# Nanobody substitutions against a ribonuclease P protein

The binder, a 113-residue nanobody, covered one face of a helix and a neighboring strand and loops on the ribonuclease P protein component from Polyangiaceae. This surface mixed hydrophobic side chains with arginines.

Target sequence: MGRLSRAQRIRKRPDFIRIQEGGIRVTSRHFLLLLAPSSDRNLPPRLGVVASRKVGGAVERNRSKRLVREVFRQSGAVFPAGIDVVVIVRPGAHLLSCAQMEAELQGVAPFIRRRAQEVLRRAHPSS

Starting nanobody: QVQLQESGGGLVQAGGSLRLSCAASGNISSREGSGWYRQAPGKEREFVAAIFSDGGTEYADSVKGRFTISRDNAKNTVYLQMNSLKPEDTAVYYCASGGLAYWGQGTQVTVSS

Predicted starting complex, target first:
Amino acid sequence: MGRLSRAQRIRKRPDFIRIQEGGIRVTSRHFLLLLAPSSDRNLPPRLGVVASRKVGGAVERNRSKRLVREVFRQSGAVFPAGIDVVVIVRPGAHLLSCAQMEAELQGVAPFIRRRAQEVLRRAHPSS
Amino acid sequence: QVQLQESGGGLVQAGGSLRLSCAASGNISSREGSGWYRQAPGKEREFVAAIFSDGGTEYADSVKGRFTISRDNAKNTVYLQMNSLKPEDTAVYYCASGGLAYWGQGTQVTVSS
């Protein structure tokens, strides 16, 4: 099983700040997703994951982050090219199986696609 | 905080119609819109239809042209008009708001041939 490449990850603190402060929200039971345009409309989507102490201790936070990254890798075209997404993990997420987490993400996929289109439209208004 | 209550389910013959209602109480944020999902026995819950805050709609391919989602903001209610029903539409139908943050208890729809 492959891990996310460095190009698929949001790694720099200014990027996390930009996305968390200006991103368009999609909310589910265990996740808050913040969507922002990336530097290049043609780049594949990138992922950053945030888990606060409200989620639990280090083990719980790391498990939640690992599961989110795995689900992101598996989820196909839920996020379009040109989108950076920061996922803020909410309490209880560490109790989910991978299948439960994927089902939650897929359940909000129509909302994700709609909000992502809005993000891209705002960043590229000639469309 | 928010309570959602579905109604309008029941038994109907194939080819028939039903209109589901989802009444919301409490303080609703509809930034992300509302939607209908369904779960048939032995299957995972699947997306049916959504209506977004800007009035746009989206439908699962399996229901396009047969189902219509609508909203009455004065009544704080979302509707699903289901026409040309098929036995495959048999499921418990759930209303959701704020993405998947709030769910109703579900209403059974049974389509007989």

All structures, and every gain, loss or tie described here, were computed rather than measured. Numbering runs sequentially along each chain, not by an antibody scheme, and residues belong to the binder unless marked as the target's.

At the start, framework residues Y37 and F47, CDR2 residues A50, F52, D54 and E58, and CDR3 residue L100 lay along the target helix, around its G107, P110, F111 and R114. In CDR1, E32 hydrogen-bonded to the target strand at V26 and T27. Each mutant was made from the running best and compared with it; only improvements were carried forward.

1. F52Y was predicted to weaken binding. F52 had packed against target P110, F111 and R114, and the mutant could not be placed reliably. The added hydroxyl may have been hard to accommodate against this partly nonpolar patch.

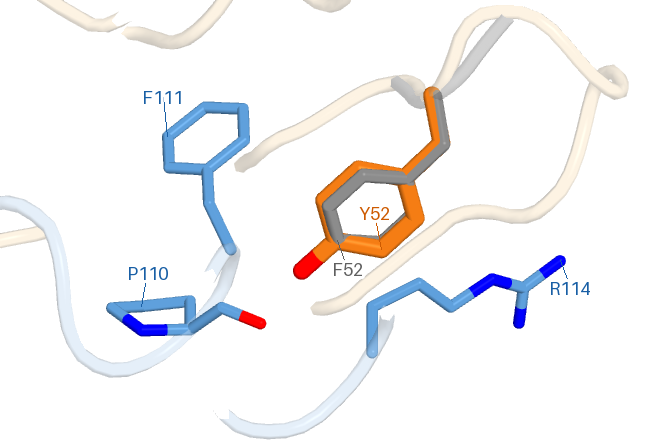
F52Y overlaid on the earlier pose, with the old side chain gray, the new one orange, and target P110, F111 and R114 blue. Each close-up shows one of several predicted models, with close polar atoms joined by dashes; the description keeps to bonds found in a majority of the models.

2. With G33Y in CDR1 and G99T in CDR3, computed binding went down. Both glycines had grazed target F111, and G99 also target T27 and V108. No dependable pose emerged, perhaps because the side chains lacked room or restricted the loops.

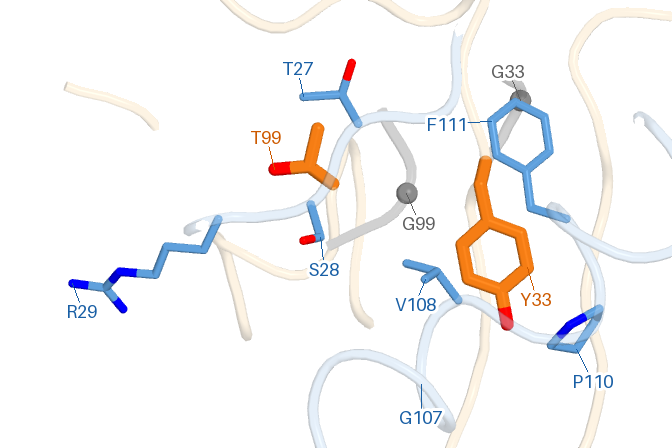
G99T and G33Y with target T27, S28, R29, G107, V108, P110 and F111.

3. E32Y, together with A101L in CDR3, was disfavored by the calculation, and its binding geometry was uncertain. Tyrosine probably could not reproduce the glutamate's hydrogen bonds to target V26 and T27. A101 had only brushed target S28 and R29, but either substitution could have been responsible.

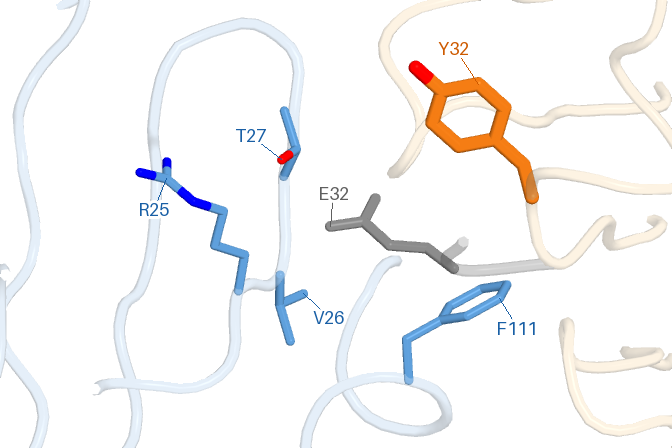
E32Y overlaid on the earlier pose, beside target R25, V26, T27 and F111.

4. S34L in CDR1 and A50W in CDR2 lowered predicted affinity. A50 had rested against target F111, which S34 touched lightly. The mutant had no reliable pose, so crowding around that ring was only a plausible explanation.

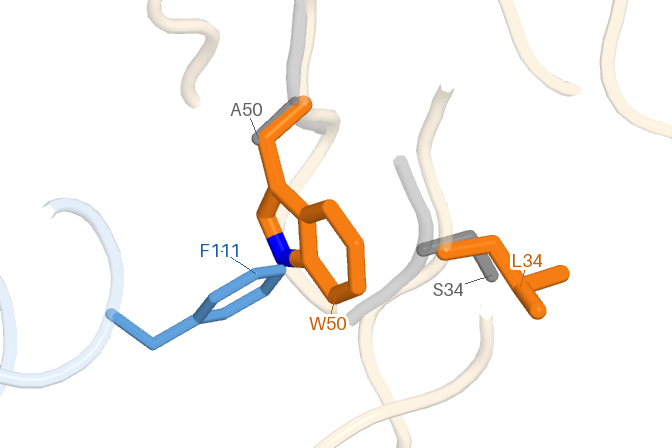
A50W and S34L overlaid on the earlier pose, near target F111.

5. The modelled interaction got weaker with S34K and D54A. Alanine removed the carboxylate that had formed a salt bridge with target R114, while lysine brought a charge to a position near target F111. Either could have hurt, and the new contacts were unresolved.

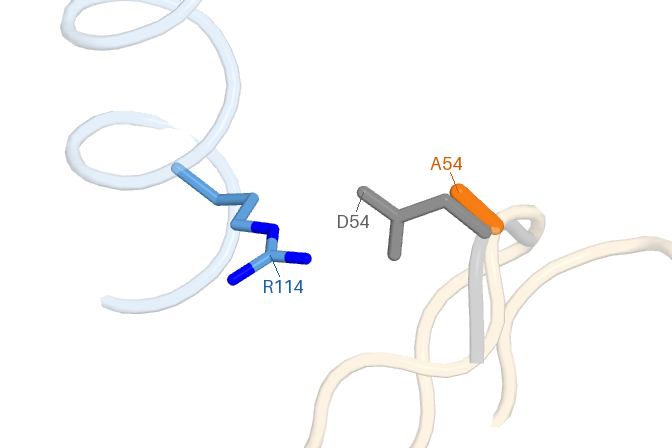
D54A overlaid on the earlier pose, beside target R114.

6. G98A and L100M, both in CDR3, left predicted affinity about the same. Position 98 still grazed target T27. Methionine kept the leucine's packing against target G107 and V108, lost that against target E104, and made a backbone hydrogen bond with target T27. Elsewhere, R31 gained a backbone hydrogen bond to target R115. These changes may have offset one another, and the starting design remained the running best.

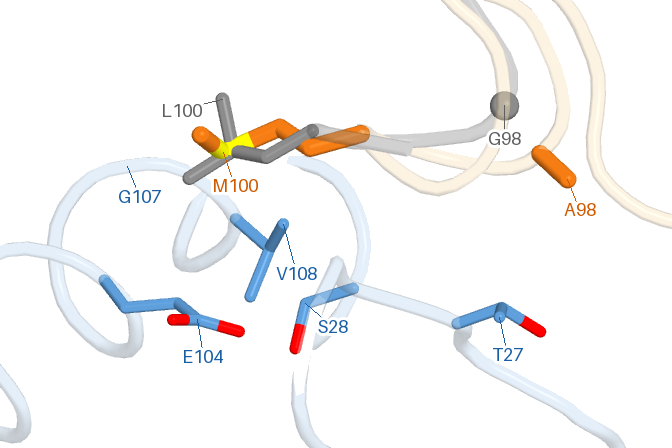
L100M and G98A with target T27, S28, E104, G107 and V108.

7. S34D with D54R was predicted to weaken binding. No trustworthy pose was found, but arginine would have replaced the salt bridge to target R114 with like charges. Aspartate near the nonpolar target F111 may also have been costly.

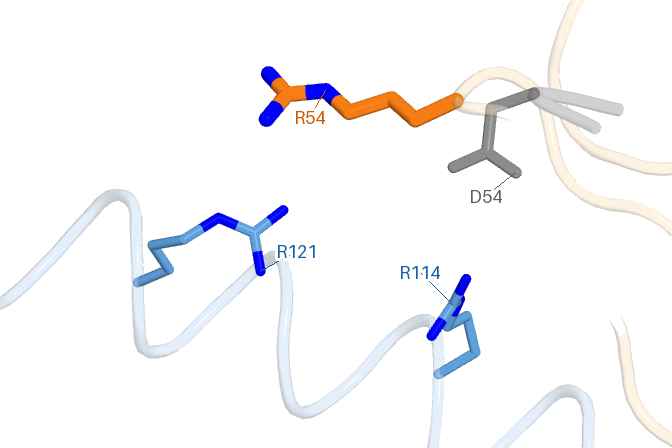
D54R with target R114 and R121.

8. For G33L alone, predicted affinity was lower. The glycine's faint contact with target F111 gave way to an uncertain placement. As in the mutant containing G33Y, the position may have needed glycine's small size or backbone freedom.

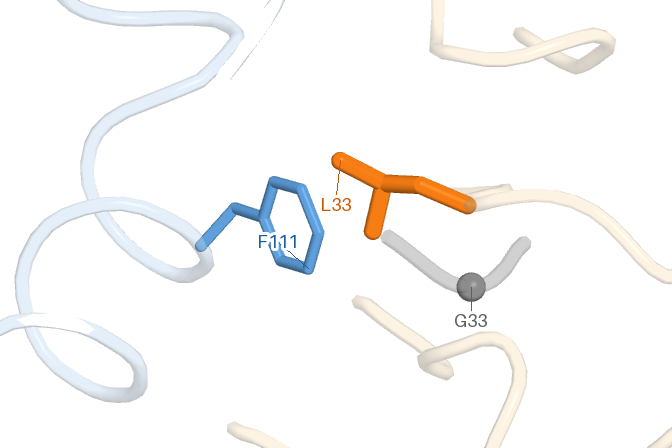
G33L with target F111.

9. For A101E, predicted affinity was higher. Where alanine had skimmed target S28 and R29, glutamate packed against target T27 and formed a salt bridge with target R90. The longer side chain apparently reached surface that alanine could not. This mutant became the running best.

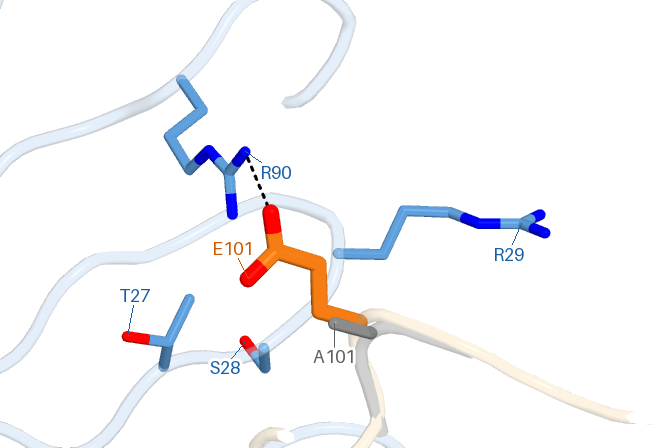
A101E with target T27, S28, R29 and R90.

10. Computed binding went down with E32W and, in CDR2, S53E. Tryptophan removed the carboxylate that had bonded to target V26 and T27, while S53 had only just reached target R115. Without a dependable pose, neither substitution could be singled out.

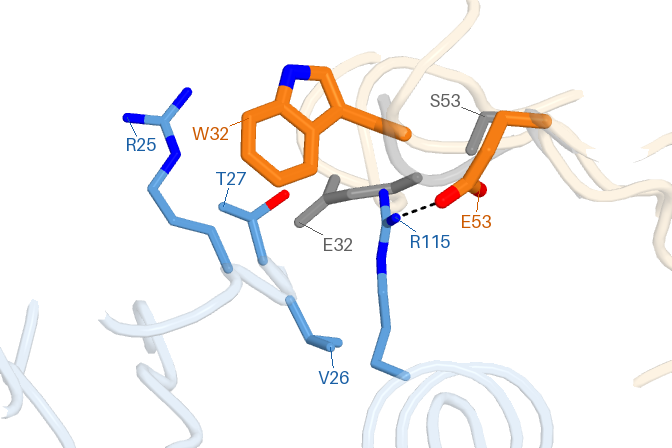
E32W and S53E with target R25, V26, T27 and R115.

11. E58Q made the modelled interaction weaker. Glutamine kept the packing against target P110 but lost the salt bridge with target R113. Since the two side chains are nearly the same size, the missing charge was the likely cause.

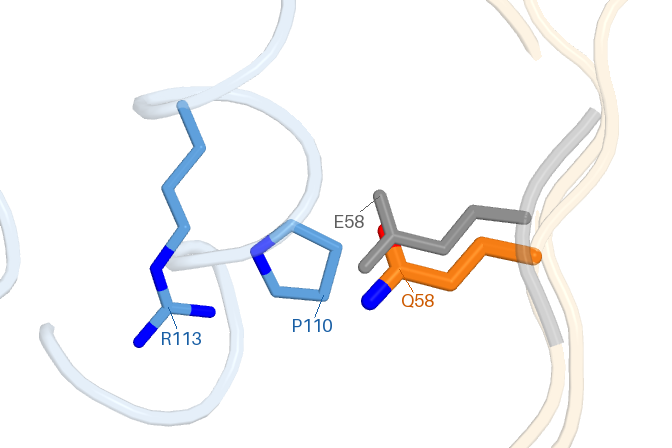
E58Q with target P110 and R113.

12. R31D in CDR1, with E101M, made the modelled interaction stronger. R31 had sat close to the like-charged target R25. Aspartate presumably relieved that repulsion while keeping the backbone hydrogen bond to target R115, and E32 gained a salt bridge with target R25. M101 gave up the salt bridge with target R90 but packed against it and target T27; an arginine's long stem can serve as a nonpolar surface. Both substitutions entered the running best, their separate contributions unknown.

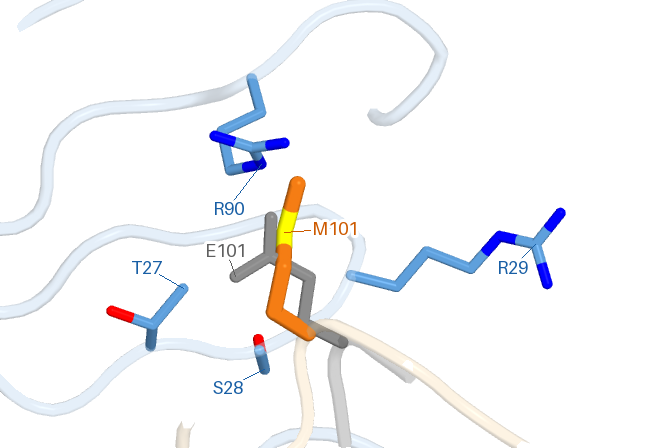
E101M with target T27, S28, R29 and R90.

13. E32D and G35F, both in CDR1, were strongly disfavored by the calculation. E32 had lain along the target strand, hydrogen-bonding to its T27 and pairing with its R25, while G35 had grazed target F111. The mutant's placement was unclear. Aspartate may have been too short, or phenylalanine too bulky.

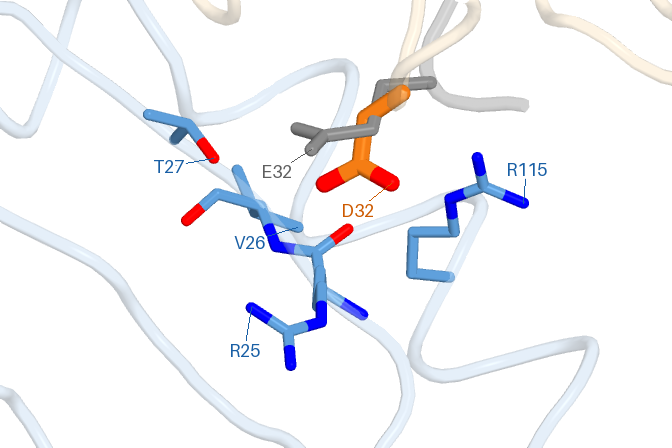
E32D with target R25, V26, T27 and R115.

14. With E58Y, predicted affinity was far lower, and no reliable pose remained. In the running best, E58 made only marginal contact with target P110 and R113, so the contacts did not explain the size of the drop.

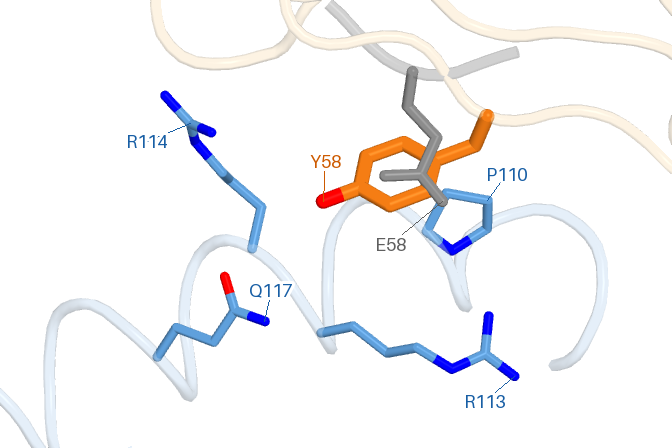
E58Y with target P110, R113, R114 and Q117.

15. S34T and D54L were predicted to weaken binding greatly. Leucine could not replace the salt bridge with target R114, and threonine added a branch near target F111. The new geometry was uncertain. Every mutant at 54 had also changed 34, so the salt bridge's importance remained an inference.

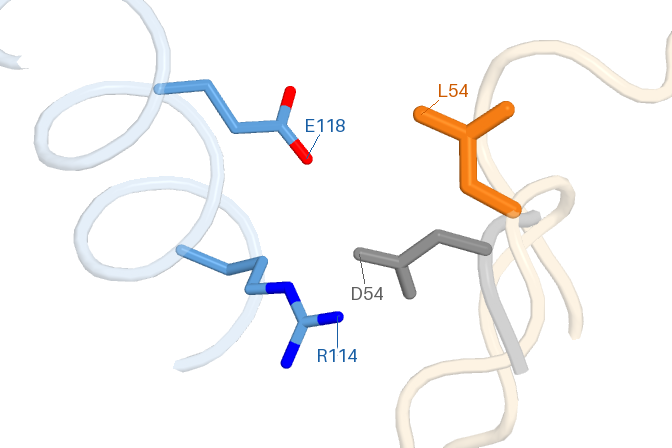
D54L with target R114 and E118.

16. E58F with M101T sent computed binding sharply down and left the pose undetermined. Threonine was probably too short to match methionine's packing against target T27 and R90. However, E58, lightly touching target P110 and R113, had already tolerated an aromatic replacement poorly, so E58F alone might have sufficed.

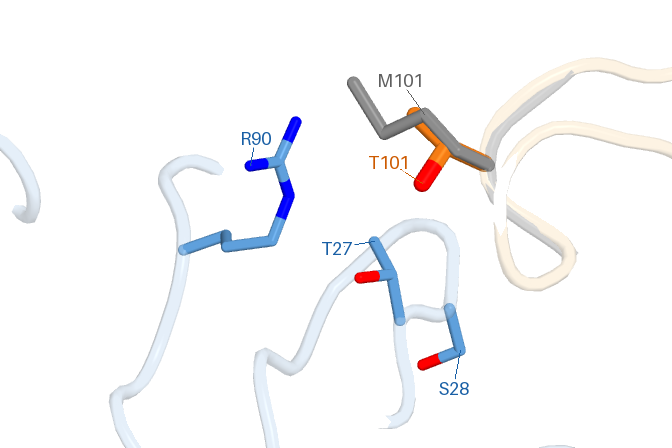
M101T overlaid on the earlier pose, beside target T27, S28 and R90.

17. F52L with G56W, both in CDR2, sent computed binding sharply up. Leucine kept the phenylalanine's packing against target F111 and R114 and added target R115. Where glycine had scarcely met target R114, tryptophan lay against it and target P110; a broad indole ring suits both arginine and proline. Elsewhere, L100 gained a backbone hydrogen bond with target R29, and E32 lost its packing against target R25, V26 and T27. Fuller coverage of the helix probably outweighed that loss, though neither substitution was tested alone. Both were kept.

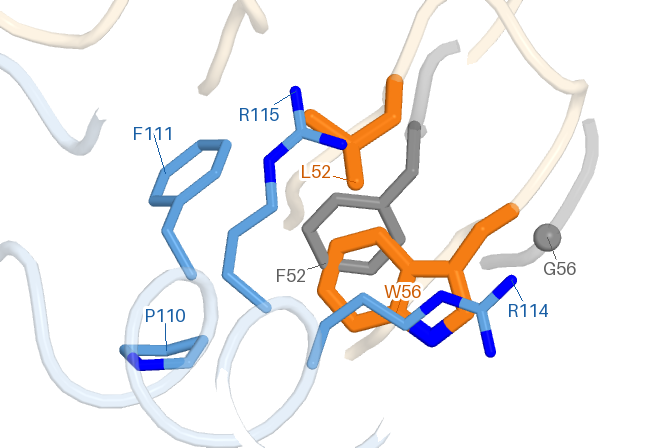
F52L and G56W with target P110, F111, R114 and R115.

The best design overall carried R31D, F52L, G56W and A101M, the last reached by way of glutamate. Its predicted affinity was far higher than that of the start, and its interface was modelled with confidence.

Final nanobody: QVQLQESGGGLVQAGGSLRLSCAASGNISSDEGSGWYRQAPGKEREFVAAILSDGWTEYADSVKGRFTISRDNAKNTVYLQMNSLKPEDTAVYYCASGGLMYWGQGTQVTVSS

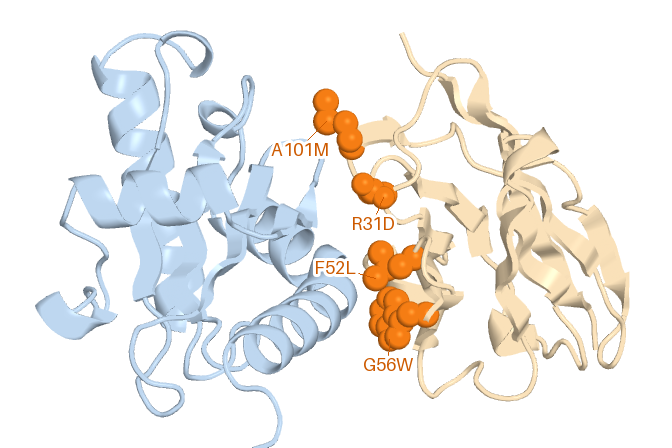
The final complex, with the target pale blue, the binder pale orange, and side chains that differ from the start as orange spheres.

Against this target, the predictions favored nonpolar coverage of the helix: Y37 and L100 at target G107, F47 and W56 at target P110, and A50 and L52 at target F111. On the adjoining strand and loops, they favored backbone hydrogen bonds from L100 to target T27 and R29, and a long side chain at 101 reaching target T27 and R90. Acidic residues appeared to suit the surrounding arginines, with D54 paired to target R114, aspartate replacing arginine at 31, and glutamate retained at 58.

The calculations disfavored tyrosine at 52, leucine at 33, and glutamine or tyrosine at 58. On the less certain evidence of paired substitutions, they also argued against replacing E32 or D54, and against enlarging the small residues at 34, 35, 50 and 99 around target F111.